# Reading an arginine-rich helical face: a nanobody against holo-[acyl-carrier-protein] synthase

The surface covered here is mostly helix, and it is crowded with arginines. Between them lie a tryptophan, phenylalanines and isoleucines, and at one edge a strand brings an acidic residue close to another acid on a helix. The target is holo-[acyl-carrier-protein] synthase from a Verrucomicrobiales bacterium, the enzyme that attaches the phosphopantetheine arm to acyl carrier protein. Every structure and every outcome below is computed, not measured, so whether any of these designs really binds is unknown.

Target sequence: MIVGTGLDIIDVERVRAIHQRWGDRFLSRFLGDAEKAYFCAAADPAPGIAARFAAKEAVSKALGTGIGGRVGWHDIEIANEPSGRPNVTLQAGALEVLQELGGRQVLISLSHSQGQAAAMAVIEG

Starting nanobody: QVQLVESGGGLVQPGGRLRLSCAASGFTSDIFAVQWYRQSPGTERELVAAIDLDGPYRDYGDSVKGRFTISRDNAKTTVYLEMNSLKPEDTATYYCSATDLVREYWGRGTQVTVSS

Here is the predicted structure of the unmutated complex.
Amino acid sequence: MIVGTGLDIIDVERVRAIHQRWGDRFLSRFLGDAEKAYFCAAADPAPGIAARFAAKEAVSKALGTGIGGRVGWHDIEIANEPSGRPNVTLQAGALEVLQELGGRQVLISLSHSQGQAAAMAVIEG
Amino acid sequence: QVQLVESGGGLVQPGGRLRLSCAASGFTSDIFAVQWYRQSPGTERELVAAIDLDGPYRDYGDSVKGRFTISRDNAKTTVYLEMNSLKPEDTATYYCSATDLVREYWGRGTQVTVSS
């Protein structure tokens, strides 16, 4: 049973510009250390960073809260399986909200193209 | 709504000093940095100084290092630019900007003129 859905789209070039200016200070606002390390060796990390931003927004929308008081950026961790498939781990306020909804897991899909990154989230109960 | 209002500009002699203020309102928790930019007619806008709101980070453009100091008050509602040893080449409109995760916000600017 689907108990929530979310979608977000973001401009990759805007993310690239902020990342070029602020580097780690930008990334640390919404990514944990493991998530930042994933991009360490990338030649052009901006599309992937933008996709992660969009994914956390999409998850927060699927939870019905958005990012803010109950659900923070760091409550949502995105990692890749060896196959390249993204997965989501929730903690703290995000996990509490998931449980209140009767949700069992969060599934995401990420994509980017010429200048935009998108993510969708589905919560299964 | 995020609003930024610059003040403290004016006419000053070479070697003089000025203190610019950027009064901020409507900041959300996502805003993490404030910057000063300047622009002279016919040139591109250039970074003068930058400060993070929650930590010790400060950065300065090469042409102003050692002469300008960026700071903020404890309430993080005002960011300052202390300008010392001013030169005619510092003449410009000075803009305050604030940055959240995806957007930049801009003030209307304040004029600084360094002339005899």

Residues are numbered sequentially along each chain. In the starting model, the binder's CDR1 and CDR2 cover the target's W22, R25 and R29. F32 lies across W22, F26 and R29, while D52 and D54 form salt bridges with R25 and R29. In CDR3, L101 reaches F26 and F53. What would you change? Each variant below alters the working design, the best one so far.

## D to G at position 30, F to L at position 32, D to L at position 52

Two CDR1 residues and one in CDR2 change together. Does the interface keep its hold?

Result: this variant is predicted to bind worse, and the working design stays as it is. D30 had only light contact with the target's R29 and W73, but F32 covered W22, F26 and R29, and D52 paired with R25. The new model gives no dependable placement for any of the three. One likely factor is that leucine cannot replace the charge pairing of D52, though the trio cannot be separated.

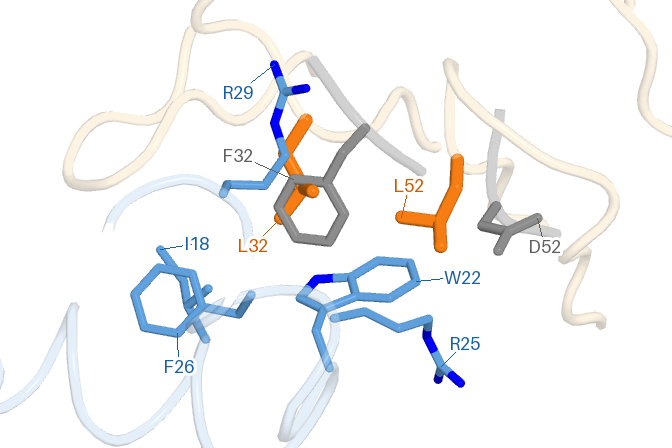
Close-up of F to L at position 32 and D to L at position 52, with the old side chains gray, the new ones orange, and the target's I18, W22, R25, F26 and R29 blue. In every panel, a dashed line is a polar contact in that particular model; only those that persist from model to model count as bonds in the text.

## D to A at position 30, Q to L at position 35, Y to E at position 57

Here a polar CDR1 residue becomes greasy and a CDR2 aromatic becomes acidic. Can a surface full of arginines reward that?

Result: the mutations are together predicted to be damaging, and none is kept. Q35 had hydrogen-bonded to the target's W22 and rested on it, while Y57 lay against W22 and R25. No reliable pose shows what replaces them. Perhaps an acid at 57 gains less from R25 than it loses with the aromatic ring, but that is only an inference.

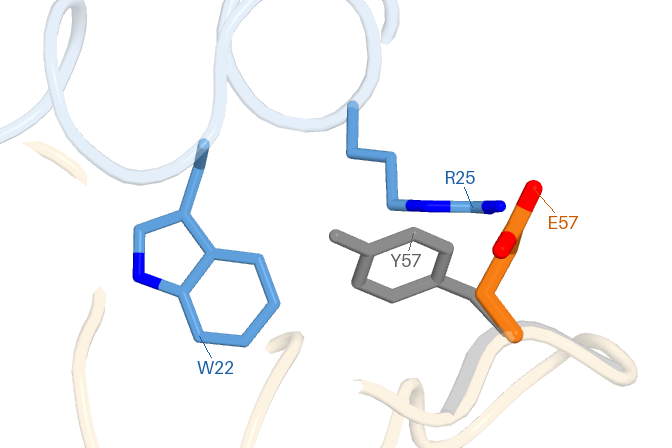
Close-up of Y to E at position 57, the variant laid onto the earlier design's pose, with the target's W22 and R25.

## F to L at position 32, D to T at position 100, L to V at position 101

The CDR1 change at position 32 returns, now beside two in CDR3. Does different company matter?

Result: this variant is expected to be a stronger binder, and all three mutations enter the working design. L32 trades W22 and F26 for I18, keeping R29. V101 gives up R29, F30 and W73 but still lies against F26 and F53, and the backbones of T100 and V101 both hydrogen-bond to R14. D52 also gains a hydrogen bond to W22. The smaller side chains may let CDR3 settle closer to R14, though no single mutation can claim the gain.

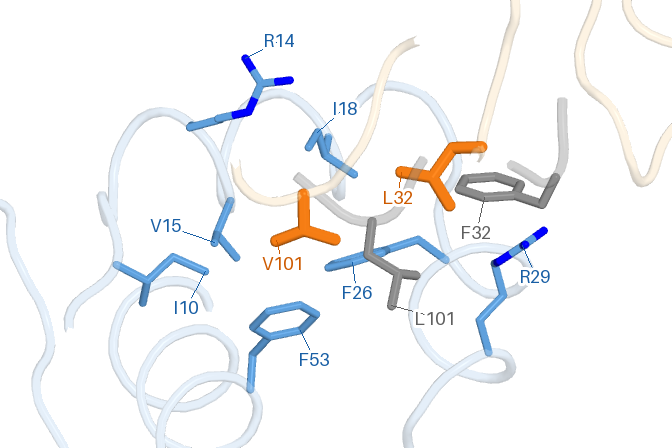
Close-up of L to V at position 101 and F to L at position 32, with the target's I10, R14, V15, I18, F26, R29 and F53.

## D to E at position 30, V to F at position 102

One acid grows longer, and a CDR3 valine becomes a large aromatic. Is there room, and is there reward?

Result: the pair is predicted to bind worse, so the working design is unchanged. Both old residues made only slight contact, D30 with R29 and W73, and V102 with R14 and F53. The model finds no trustworthy position for either replacement. The bulk of phenylalanine may be hard to place at 102, but the contacts cannot confirm it.

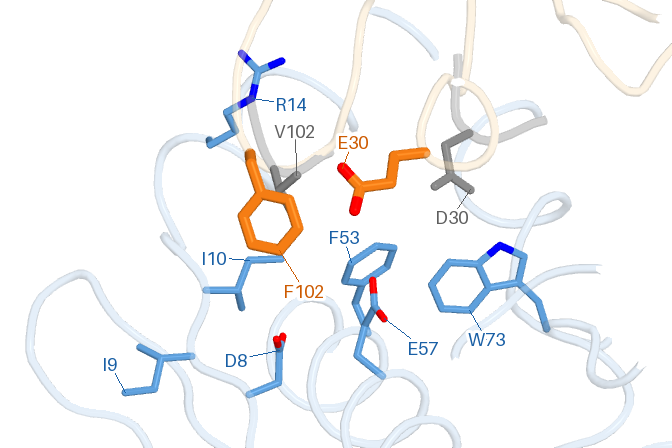
Close-up of V to F at position 102 and D to E at position 30, with the target's D8, I9, I10, R14, F53, E57 and W73.

## G to R at position 55, T to A at position 99

What does a long, positive side chain do in CDR2, when a CDR3 threonine is trimmed at the same time?

Result: the change is predicted to be damaging and is not carried forward. R55 lies against the target's R25 but also sits near R29, so like charges meet. A99 still touches W22, as T99 did. The whole pose shifts: D52 gains a salt bridge with R29, while T100 loses its backbone hydrogen bond to R14. Charge repulsion at 55 is a plausible cause, not an isolated one.

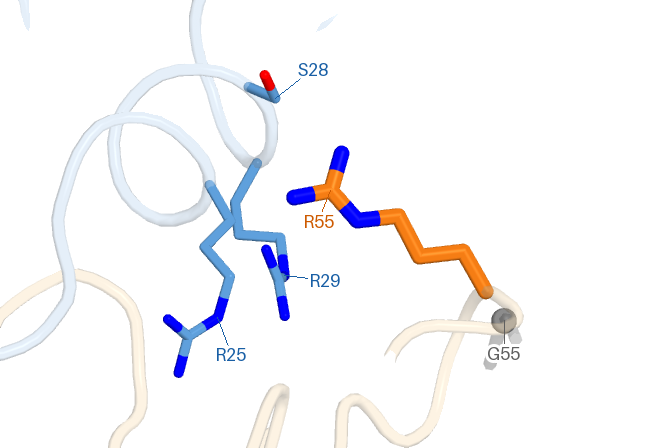
Close-up of G to R at position 55, the old binder laid onto the new pose, with the target's R25, S28 and R29.

## D to L at position 52, V to Y at position 101, V to I at position 102

Now CDR2 loses an acid while CDR3 gains bulk at two neighbouring positions. Does more greasy surface mean a better fit?

Result: this variant is expected to be a weaker binder, and the working design stands. L52 rests on W22 and R25 but gives up salt bridges with R21 and R25. Y101 reaches R29, F53 and W73, yet loses V101's contact with F26 and its backbone bond to R14. I102 does gain I10, F26 and F53. The pose moves, and D54 loses its salt bridge with R29. The added greasy contact seems not to repay the lost charge pairs.

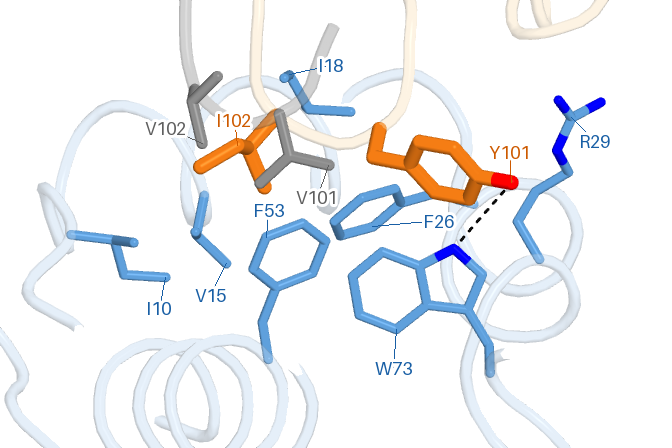
Close-up of V to Y at position 101 and V to I at position 102, with the target's I10, V15, I18, F26, R29, F53 and W73.

## L to K at position 32, D to P at position 54, G to E at position 55

A lysine enters CDR1, and in CDR2 an acid disappears at one position and appears at the next. Do the charges balance out?

Result: the trio is predicted to bind far worse, and nothing is retained. L32 had rested on I18 and R29, and D54 had held R29 in a salt bridge; G55 was only close to R25. None of the new residues has a dependable pose. Lysine brings positive charge towards R29 just as proline removes the acid that paired with it, which would fit the large drop.

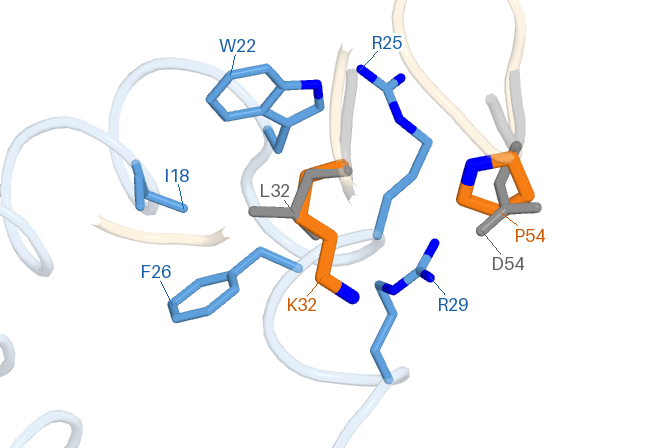
Close-up of L to K at position 32 and D to P at position 54, the variant laid onto the earlier design's pose, with the target's I18, W22, R25, F26 and R29.

## D to E at position 30, D to E at position 52, Y to N at position 57

Two acids keep their charge but gain length, and a tyrosine becomes a small polar residue. Is charge alone enough?

Result: the combination is predicted to be damaging, so the working design stays. E52 keeps W22 and the salt bridge with R25, but loses the one with R21 and the hydrogen bond to W22. E30 and N57 find no steady partner. The same charge on a longer arm apparently does not preserve the same pairings.

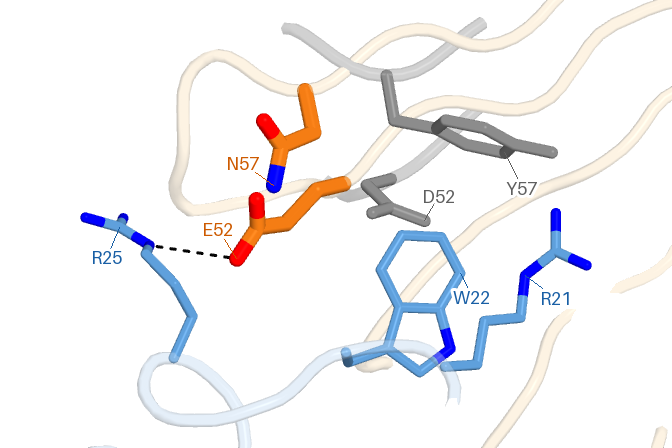
Close-up of D to E at position 52 and Y to N at position 57, with the target's R21, W22 and R25.

## D to S at position 52, T to R at position 99

What if CDR2 gives up a negative charge while CDR3 takes on a positive one?

Result: this variant is predicted to bind far worse and is set aside. D52 had bridged R21 and R25 and hydrogen-bonded to W22, and T99 had rested on W22. Neither replacement is placed reliably. Both mutations make the binder more positive opposite an arginine-rich surface, a likely though unseparated reason.

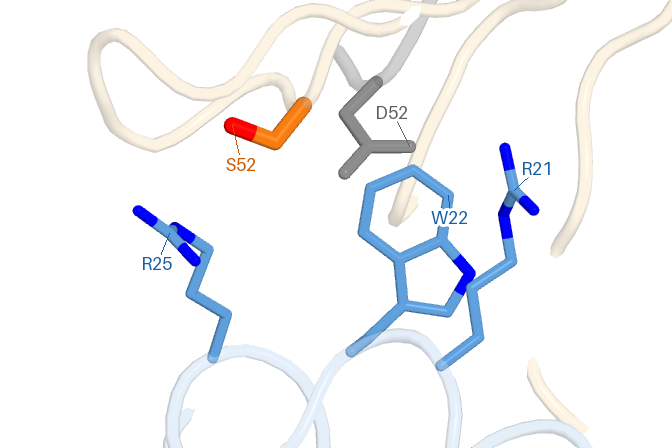
Close-up of D to S at position 52, with the target's R21, W22 and R25.

## D to L at position 52, V to R at position 102

Leucine is back at 52, this time with an arginine in CDR3. How does that pairing fare on a surface already rich in arginine?

Result: the pair is predicted to be highly advantageous, a large gain, and both mutations join the working design. L52 still gives up the salt bridges with R21 and R25, keeping contact with W22 and R25. V102 had little contact; R102 forms salt bridges with the target's D8 and E57, hydrogen-bonds to the backbone of I9 and rests on I10, despite nearby K61. Y57 now also lies against W22 and R25. Arginine's charge suits this acidic pocket, the probable main source of the gain.

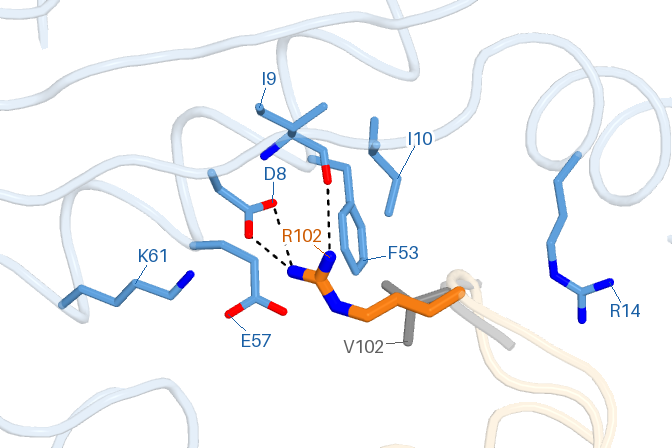
Close-up of V to R at position 102, with the target's D8, I9, I10, R14, F53, E57 and K61.

## V to M at position 34, G to D at position 55, T to E at position 99

Two new acids face the arginines, and a CDR1 valine grows. Should added charge pairs add strength?

Result: the set is predicted to be tolerated, with binding about the same, and the working design is kept. D55 pairs with R25, and E99 with R14 and R21, while M34, like V34, has no steady contact. Against that, E104 loses its salt bridge with R14, S29 its backbone bond to R29, and R102 its contact with I10. The gains and losses may simply cancel.

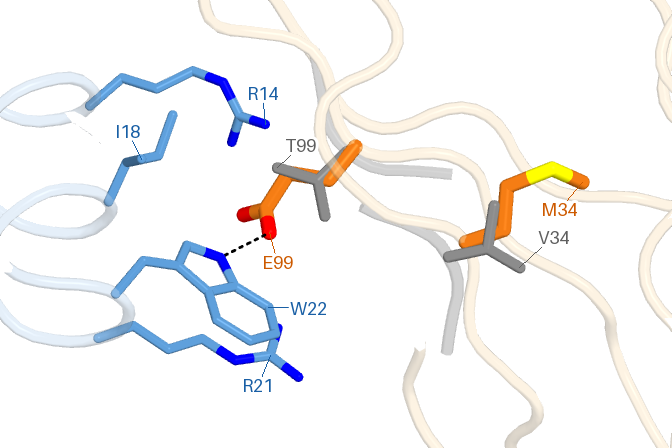
Close-up of T to E at position 99 and V to M at position 34, with the target's R14, I18, R21 and W22.

## L to F at position 32, T to E at position 99, R to V at position 102

An aromatic returns to CDR1, an acid enters CDR3, and the arginine at 102 reverts to valine. Which way does the balance tip?

Result: this variant is expected to be a far weaker binder, and it is dropped. F32 adds I18 and W22 to its contacts with F26 and R29, and E99 bridges R14 and R21. But V102 keeps only a slight touch on R14, losing D8, E57, I9 and I10. Valine cannot pair with the acids, which probably outweighs the gains elsewhere.

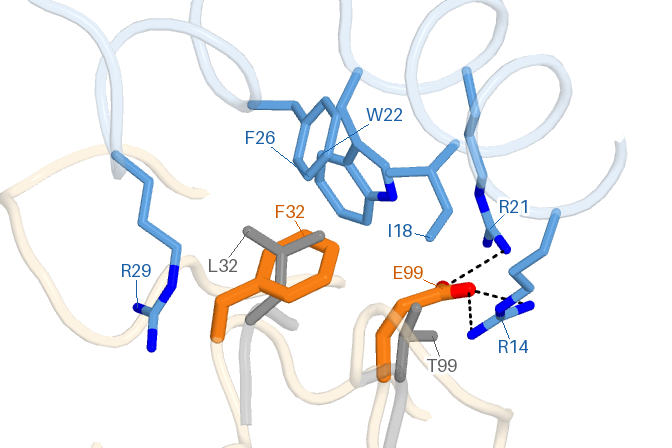
Close-up of L to F at position 32 and T to E at position 99, with the target's R14, I18, R21, W22, F26 and R29.

## A to M at position 33, R to N at position 102

Asparagine is polar but uncharged. Can it stand in for arginine, while methionine enlarges CDR1?

Result: the two are predicted to be severely damaging together, and neither is adopted. M33 keeps W22 and adds I18, yet N102 retains only I10; the salt bridges with D8 and E57 and the bond to I9 vanish. Polarity without positive charge seems insufficient here, though M33 may contribute to the loss.

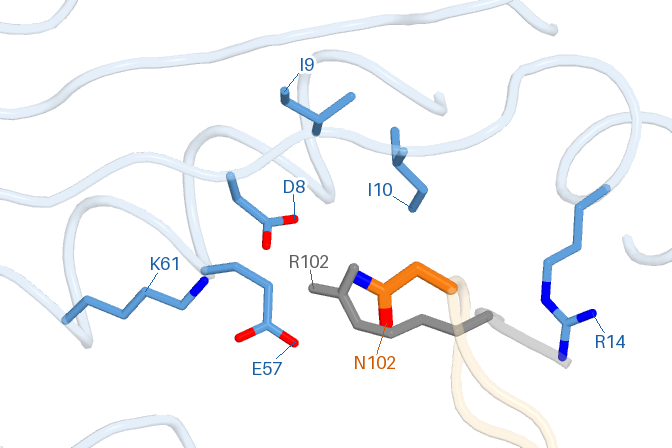
Close-up of R to N at position 102, with the target's D8, I9, I10, R14, E57 and K61.

## A to L at position 33, Y to W at position 57, E to M at position 104

Three larger or greasier side chains arrive, one in each CDR. Does the target's W22 welcome them?

Result: the variant is predicted to bind far worse, leaving the working design in place. A33 had rested on W22, Y57 on W22 and R25, and E104 had bridged R14. The model offers no convincing pose for the replacements. Methionine cannot supply the charge that paired with R14, one possible reason among three entangled changes.

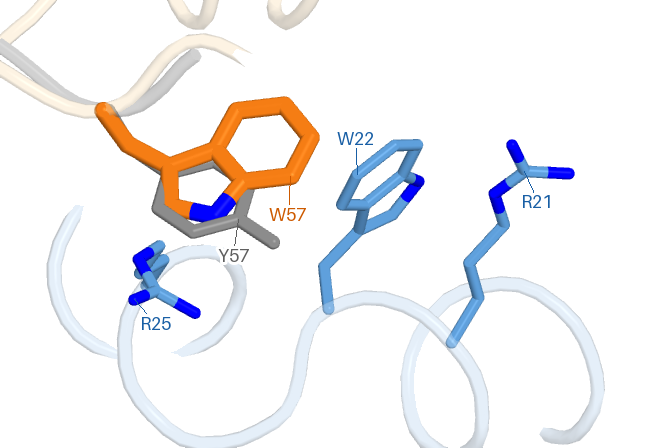
Close-up of Y to W at position 57, with the target's R21, W22 and R25.

## D to G at position 30, G to D at position 55, R to A at position 58

An acid leaves CDR1, another enters CDR2, and a nearby arginine is cut back to alanine. Is this more than a reshuffle?

Result: the trio is predicted to be advantageous, and all three mutations are carried forward. D55 forms a salt bridge with R25, where G55 had no steady contact. G30 touches R29 as lightly as D30 did, and position 58 has no steady contact before or after. The new acid beside R25 is the clearest explanation, but the other two changes cannot be ruled out.

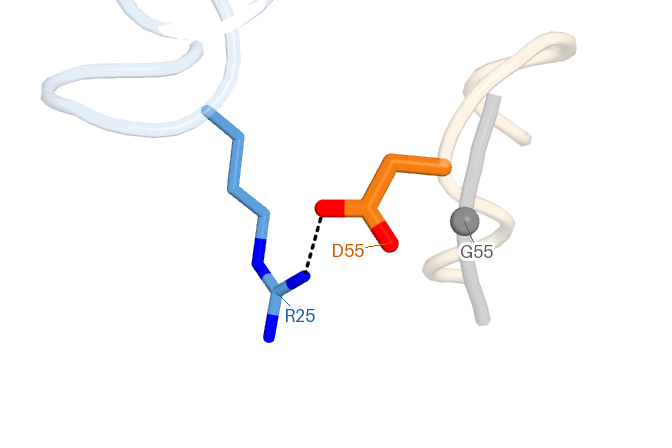
Close-up of G to D at position 55, with the target's R25.

## The final design

The last working design is the overall best, predicted to bind far better than the starting nanobody.

Final nanobody: QVQLVESGGGLVQPGGRLRLSCAASGFTSGILAVQWYRQSPGTERELVAAILLDDPYADYGDSVKGRFTISRDNAKTTVYLEMNSLKPEDTATYYCSATTVRREYWGRGTQVTVSS

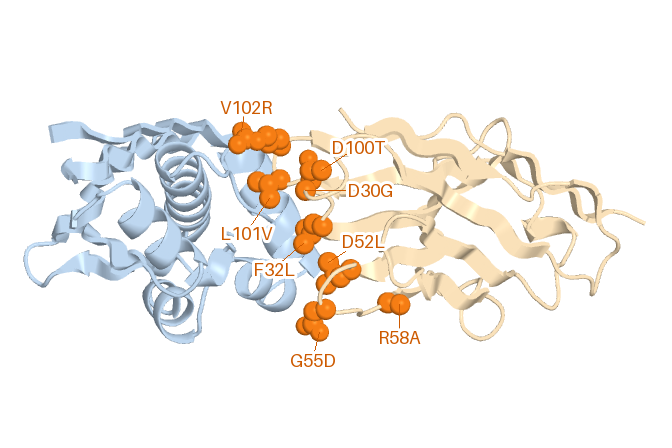
The whole final complex, with the target pale blue, the binder pale orange, and the side chains that differ from the start shown as orange spheres.

## What this target wants from a binder

The predictions favor matching charge patch by patch. Position 102 carries the clearest lesson: arginine suits the target's D8 and E57, and both variants that remove it fall far behind, though each also changes other residues. Around the target's arginines, acids fit better. D54 faces R29, D55 faces R25, D59 faces R21 and E104 faces R14. Position 55 is best read cautiously, since aspartate appears in one neutral set and one improved set, while arginine and glutamate appear only in losing ones.

The greasy middle favors fitted side chains over sheer bulk. A33 stays small against W22, Y57 keeps its ring over W22 and R25, and V101 nestles by I10, F26 and F53. Larger residues at 33 and 101, and every replacement tried at 57, occur only in losing combinations. Leucine serves at 32 and 52, but both also appear in variants that lose, so their value depends on the company they keep.

What to avoid, then, is positive charge facing R25 and R29, the loss of arginine at 102, and the assumption that one more contact always helps. T99 is the reminder: glutamate there gains two salt bridges, yet no variant carrying it is predicted to beat the working design.